# Fitting a nanobody to the helices of Regulator of sigma D

A phenylalanine stands out from a helix of the target, Regulator of sigma D from Sodalis glossinidius, and the starting nanobody surrounds it with hydrophobic side chains. All structures and shifts in binding described here come from computation, not experiment.

Target sequence: MLNQLENLAKCVGGNNELIDQWLQARKGLLVAYYHLIGLKPNKEKHTPLDEEALDAFCHQLVDYLSAGHFLVYDSIVPEGESSSTLTYSGLQENTQQIMALYDSHLENAIDHDNYLSFQEALSGVGEALATRFVLEDKLIQQAME

Starting nanobody: QVQLVESGGGVVQPGRSLRLSCAASGFTFEKSIMGWYRQAPGKQRELVARINRRGSKANYADSVKGRFTISRDNSKNTMYLQMNSLKPEDTAVYYCAALEIGPSYEVQAYWGQGTQVTVSS

Numbering runs sequentially along each chain, without an antibody scheme, and every mutation is in the binder.

That phenylalanine, target Phe70, meets binder Tyr37, Ala97, Leu99, Ala109 and Trp111. CDR3 continues along target Gln92, Gln96 and Met99, while basic residues of CDR2 pair with target Asp55, Asp63, Asp103 and Glu107.

## CDR2 around target His59 and Glu107

The first candidate combines Arg54→Lys and Ala58→Thr. Arg54 grazes target Glu107 and Asn108, and Ala58 just reaches target His59. The pair is predicted to diminish binding, so the starting design stays. No reliable pose emerges, leaving no contacts to explain the loss.

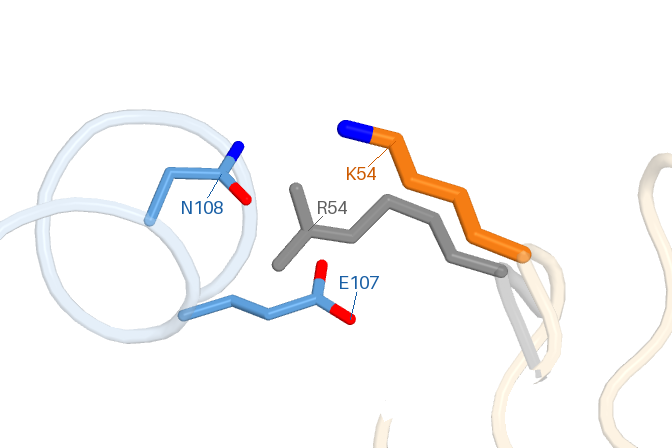
Arg54→Lys near target Glu107 and Asn108, with the old side chain gray, the new one orange and target residues blue. Here and below, any dashes link polar atoms that lie close in one sampled model; the text counts only contacts that most of the models share.

Lys57→His and Ile101→Asp come next. Lys57 forms a salt bridge with target Asp55 and rests on His59, while Ile101 lies against target Thr95 and Met99. Predicted binding diminishes sharply, and both are dropped. The binder cannot be placed with confidence. A carboxylate on a largely nonpolar patch may be costly, though the histidine could contribute too.

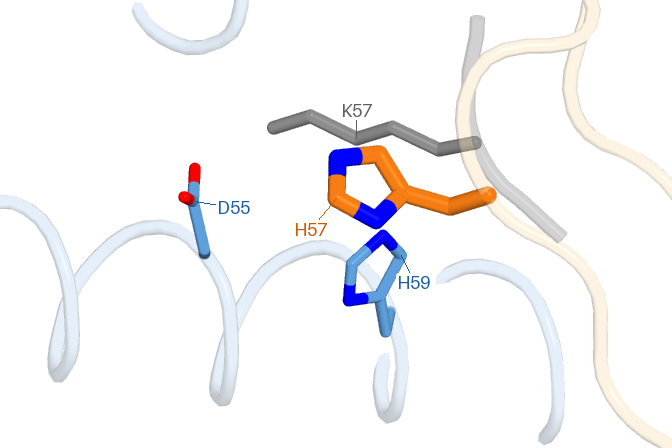
Lys57→His with target Asp55 and His59.

## CDR3 along target Gln92 and Gln96

Tyr105→Lys is paired with Glu106→Pro. Tyr105 hydrogen-bonds through its backbone to target Gln96, and Glu106 only brushes target Gln92 and Gln96. This candidate is predicted to boost binding slightly and becomes the best design so far. Lys105 keeps the backbone bond, Pro106 settles on target Gln92, and the backbone of binder Gly102 bonds to target Gln96. Proline may steady the loop enough to offset losses elsewhere, including the salt bridge from binder Arg53 to target Glu107.

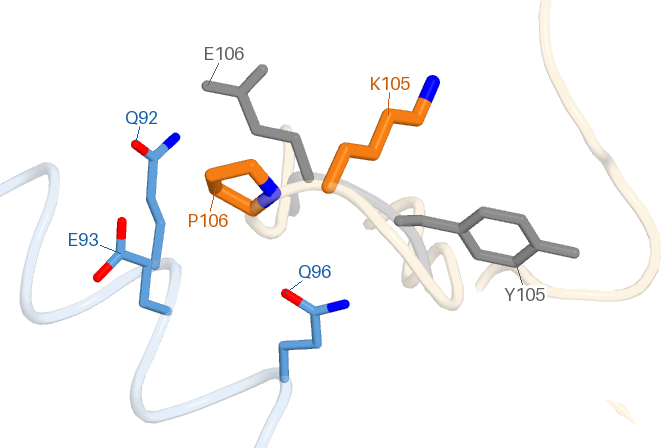
Glu106→Pro and Tyr105→Lys beside target Gln92, Glu93 and Gln96.

## CDR2 across target Val62 and the surrounding acids

Asn52→Leu replaces a hydrogen-bond partner of target Glu107, and Ser104→Asp alters a residue that skims target Gln96. A slight boost in binding is predicted, and both carry forward. Leu52 lies on target Val62, while Asp104 has no lasting contact. Binder Ile33 also meets Val62, and binder Arg50 bonds to target His59. Better cover of the nonpolar valine is a plausible source of the gain.

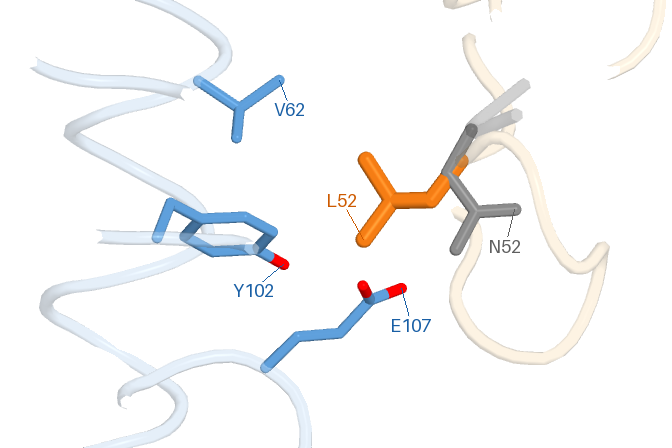
Asn52→Leu among target Val62, Tyr102 and Glu107.

Arg54→Asn and Tyr110→Leu change peripheral residues, the former at the edge of target Glu107 and Asn108, the latter at the edge of target Phe70. Predicted binding is essentially unchanged, and neither is kept. Asn54 hardly reaches Glu107 and Leu110 has no stable partner, suggesting that neither original side chain contributes much.

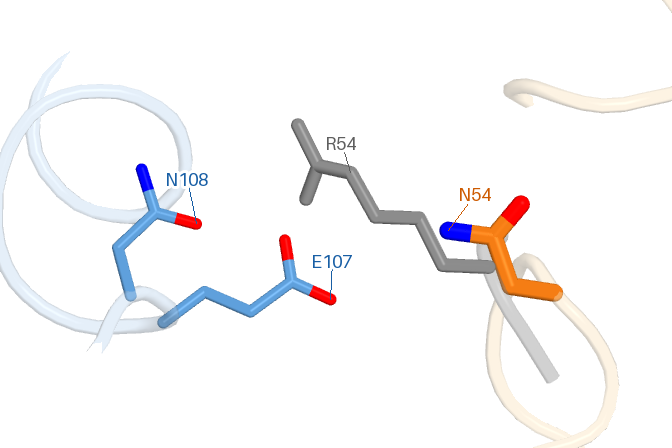
Arg54→Asn near target Glu107 and Asn108.

The next candidate joins Arg53→Tyr to Arg54→Lys. Arg53 holds a salt bridge with target Asp103, and Arg54 still grazes target Glu107 and Asn108. Together they are predicted to boost binding, giving a new best design so far. Tyr53 both hydrogen-bonds to Asp103 and lies against it, Lys54 brushes Asn108, and binder Lys57 regains contact with target His59. The ring may fit more closely than arginine while still offering a hydrogen bond, although its effect is not isolated.

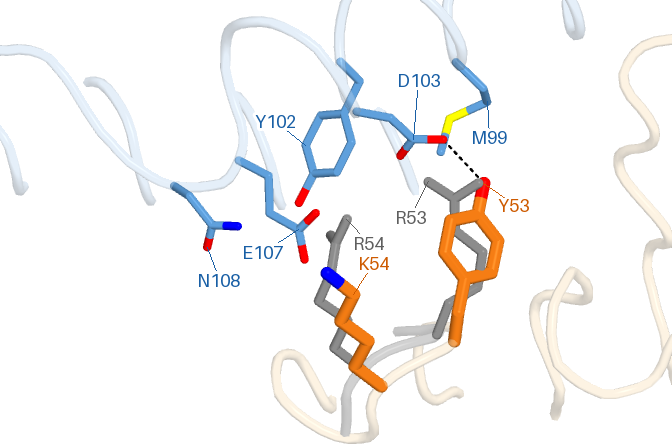
Arg53→Tyr and Arg54→Lys with target Met99, Tyr102, Asp103, Glu107 and Asn108.

Arg50→Trp comes with Tyr53→Lys. Arg50 bonds to target His59, rests on Val62 and forms a salt bridge with Asp63, while Tyr53 engages target Asp103. Binding is predicted to diminish greatly, so the pair is discarded. Trp50 reaches the same residues but offers Asp63 only a neutral hydrogen bond, and Lys53 makes a salt bridge with Asp103. Losing the countercharge for Asp63, the ring against Asp103, or both probably accounts for the drop.

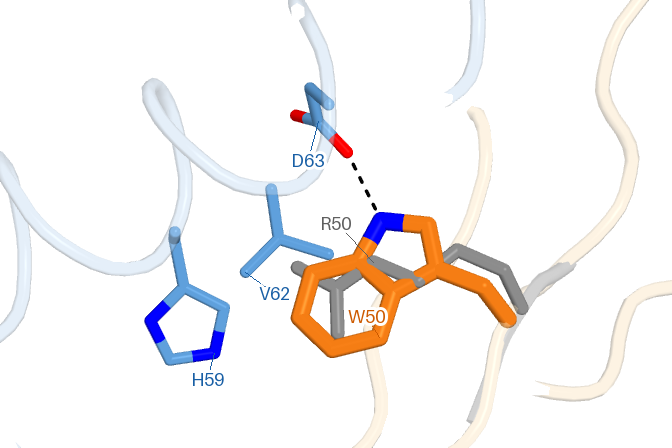
Arg50→Trp against target His59, Val62 and Asp63.

Lys57→Ser shortens the side chain that spans target Asp55 and His59, and Ala58→Thr enlarges one that just reaches His59. Binding holds about level in the prediction, and the best design so far stands. Ser57 hydrogen-bonds to His59, while Thr58 remains marginal. The salt bridge to Asp55 thus appears replaceable, perhaps because the new bond compensates.

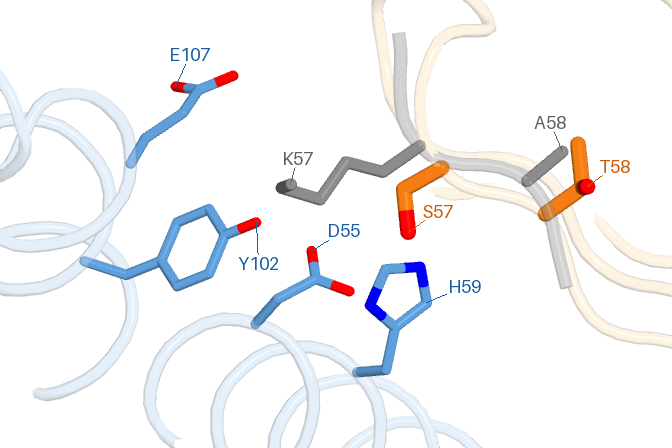
Lys57→Ser and Ala58→Thr with target Asp55, His59, Tyr102 and Glu107.

## CDR2 and CDR3 together

Leu52→Asn is tried with Gln108→Arg. Leu52 now lies against target Val62 and Tyr102, and Gln108 skims target Gln92. The prediction is much diminished binding, and neither mutation survives. Asn52 trades the nonpolar contacts for a hydrogen bond to target Glu107, Arg108 finds no steady partner, and binder Tyr53 loses its bond to target Asp103. This fits a preference for leucine at 52, though the arginine may share the blame.

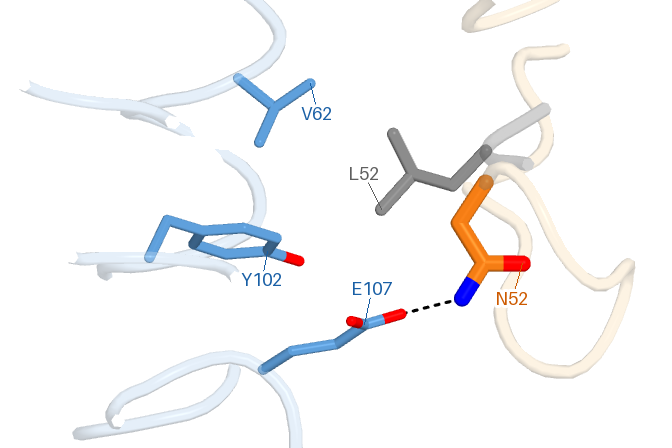
Leu52→Asn among target Val62, Tyr102 and Glu107.

Another candidate carries Ser56→Gly, Lys57→Ser and Ile101→Val. On the target, Ser56 brushes Glu107, Lys57 engages Asp55 and His59, and Ile101 rests on Met99. No appreciable change in binding is predicted, so the set is left behind. Gly56 makes no lasting contact, Ser57 again bonds to His59, and Val101 still meets Met99. A smaller hydrophobic residue seems sufficient there, although a new salt bridge from binder Lys31 to target Asp103 could mask a cost.

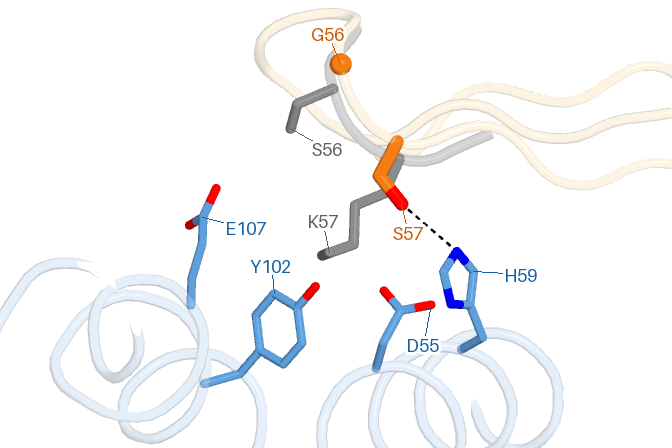
Lys57→Ser and Ser56→Gly with target Asp55, His59, Tyr102 and Glu107.

Ala98→Gln and Lys105→Leu both fall in CDR3. Ala98 scarcely touches target Phe70, and Lys105 bonds through its backbone to target Gln96. They are predicted to diminish binding severely and are set aside. With no trustworthy pose, contacts cannot supply a reason. Either change might disturb the shape of the loop.

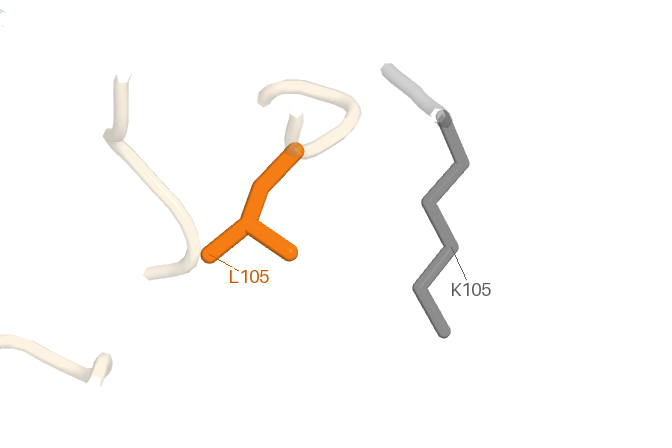
Lys105→Leu, with the old binder laid onto the new pose.

Leu52→Ile reshapes the residue on target Val62 and Tyr102, while Lys57→Leu removes the charge beside target Asp55 and His59. Modelled binding diminishes, and the best design so far is retained. Ile52 keeps only Val62, Leu57 barely reaches His59, and binder Arg50 loses its hold on both of those target residues. Unlike serine, leucine cannot replace the salt bridge with a side-chain hydrogen bond, which may explain part of the loss.

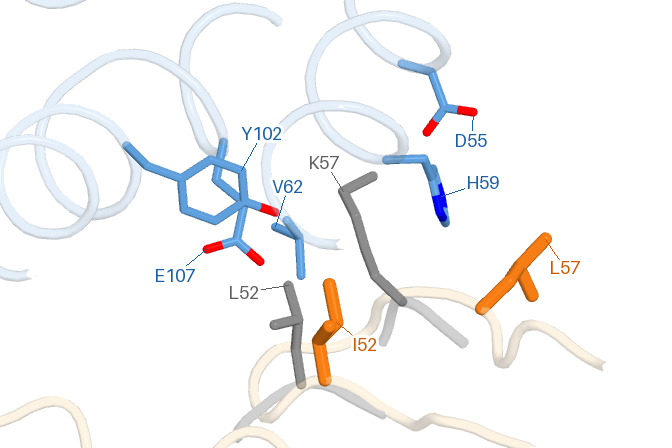
Leu52→Ile and Lys57→Leu with target Asp55, His59, Val62, Tyr102 and Glu107.

## Target Phe70 and the neighbouring helix

Ser56→Gly returns, this time with Leu99→Val. Ser56 grazes target Glu107, and Leu99 covers target His69 and Phe70. This combination is predicted to diminish binding steeply and is not adopted. Gly56 has no stable contact, and Val99 reaches Phe70 but not His69. Binder Tyr37 also leaves target Leu71, and binder Tyr53 leaves target Asp103. Since Gly56 is tolerated in an earlier combination, the shorter, β-branched valine is the likelier cause.

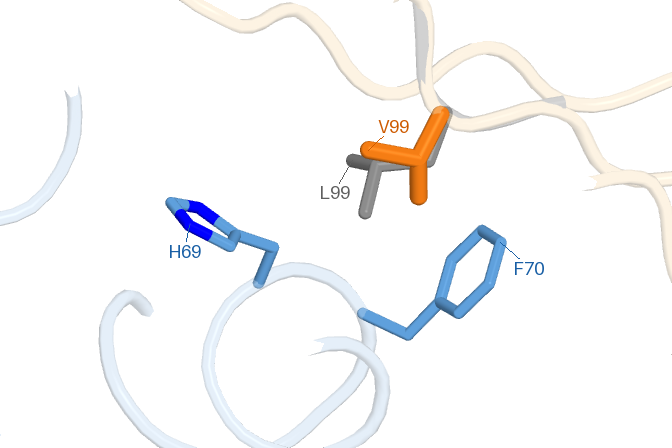
Leu99→Val at target His69 and Phe70, with the old binder laid onto the new pose.

Glu30→Ser, Gly55→Ser and Ala109→Ile arrive together. Of the old residues, only Ala109 has a steady contact, with target Phe70. The trio is predicted to boost binding and becomes the best design so far. Ile109 spans target His69, Phe70 and Gln92, Ser55 hydrogen-bonds to target Glu107, and Ser30 stays unengaged. Binder Lys54 and Val107 gain bonds to the target backbone at Asp103 and Gln92, respectively. Fuller packing and added hydrogen bonds may both help, but their shares cannot be separated.

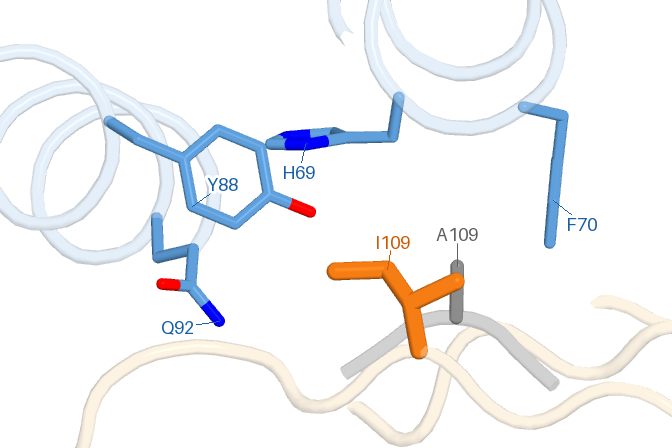
Ala109→Ile among target His69, Phe70, Tyr88 and Gln92.

Lys57→Tyr and Ala97→Leu both add bulk, the first where lysine meets target Asp55 and His59, the second where alanine meets target Phe70. Predicted binding is greatly diminished, and both are rejected. Tyr57 bonds to Asp55 and Leu97 still touches Phe70, but the pose shifts, taking binder Tyr37 and Arg45 off target Leu71. Leucine may overfill the space around Phe70, though a role for the tyrosine cannot be excluded.

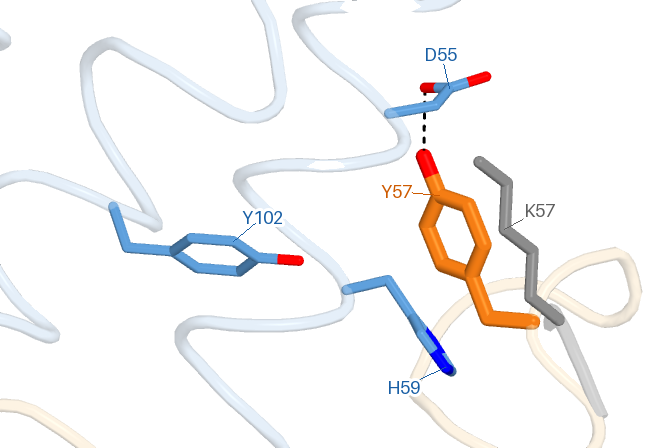
Lys57→Tyr near target Asp55, His59 and Tyr102, with the old binder laid onto the new pose.

Gly102→Ser accompanies the reversal Ile109→Ala. The Gly102 backbone bonds to target Gln96, and Ile109 lies across target His69, Phe70 and Gln92. Computed binding stays about the same, so Gly102 and Ile109 remain. Ser102 preserves the backbone bond, while Ala109 touches only Phe70. Either isoleucine matters less than its contacts suggest, or gains elsewhere, such as binder Ile33 and Arg50 on target Val62, make up for it.

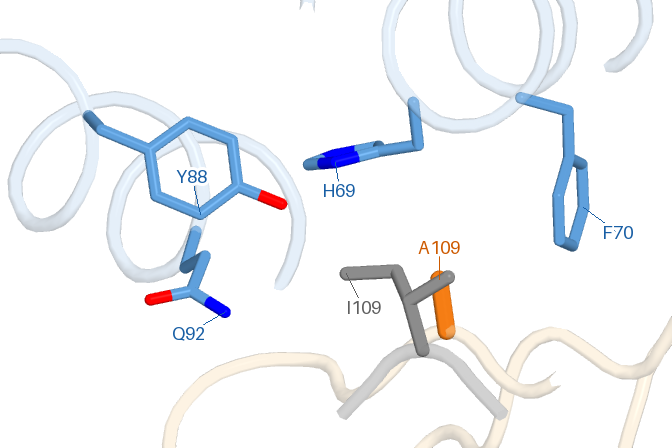
Ile109→Ala among target His69, Phe70, Tyr88 and Gln92.

Asp104→Ser is combined with Val107→Thr. Asp104 skims target Gln96, while Val107 bonds through its backbone to target Gln92 and rests on Gln92, Thr95 and Gln96. The prediction shows little difference in binding, and neither is taken up. Ser104 stays peripheral. Thr107 keeps the backbone bonds and adds bonds to the target backbone at Gln92 and Gln96, which may only repay the cost of removing water from its hydroxyl.

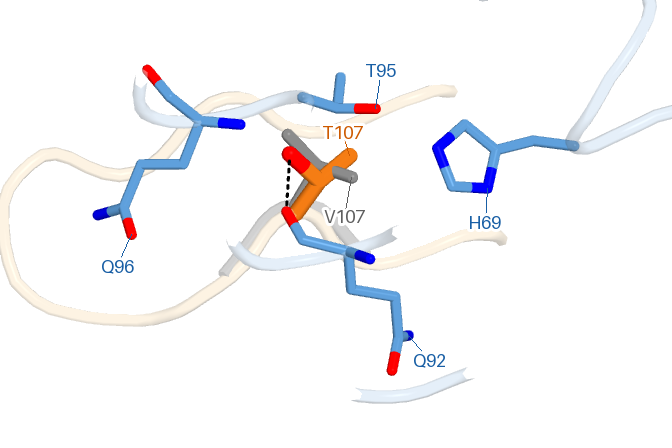
Val107→Thr with target His69, Gln92, Thr95 and Gln96.

## The whole interface

The overall best design carries Glu30→Ser, Asn52→Leu, Arg53→Tyr, Arg54→Lys, Gly55→Ser, Ser104→Asp, Tyr105→Lys, Glu106→Pro and Ala109→Ile. Together these are predicted to boost binding greatly over the start, and the interface is modelled with confidence.

Final nanobody: QVQLVESGGGVVQPGRSLRLSCAASGFTFSKSIMGWYRQAPGKQRELVARILYKSSKANYADSVKGRFTISRDNSKNTMYLQMNSLKPEDTAVYYCAALEIGPDKPVQIYWGQGTQVTVSS

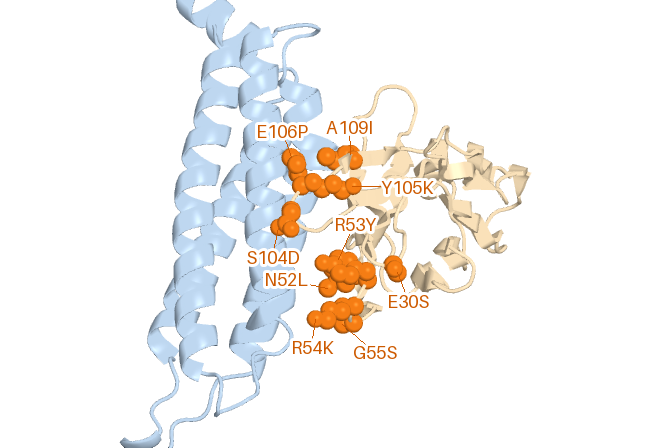
The whole final complex, with the target pale blue, the binder pale orange and side chains that differ from the start as orange spheres.

The predictions favor a closely fitted hydrophobic cradle for target Phe70, built from binder Tyr37 and Trp111, a small Ala97 and the longer Leu99, with isoleucine or alanine at 109. Further along CDR3, they favor backbone hydrogen bonds to target Gln92 and Gln96, with proline at binder position 106, valine or threonine at 107, and isoleucine or valine at 101 against target Met99.

In CDR2, the favored pattern is Arg50 paired with target Asp63, Leu52 on target Val62, Tyr53 on target Asp103 and Ser55 bonded to target Glu107. Binder position 57 accepts lysine or serine, each with a polar partner.

The changes to avoid are inferred from combined mutations and so are less certain. In the binder, the predictions disfavor extra bulk at 97 or 98, a shorter side chain at 99, an acid at 101, leucine at 105, loss of the charge at 50, asparagine at 52, and histidine, leucine or tyrosine at 57.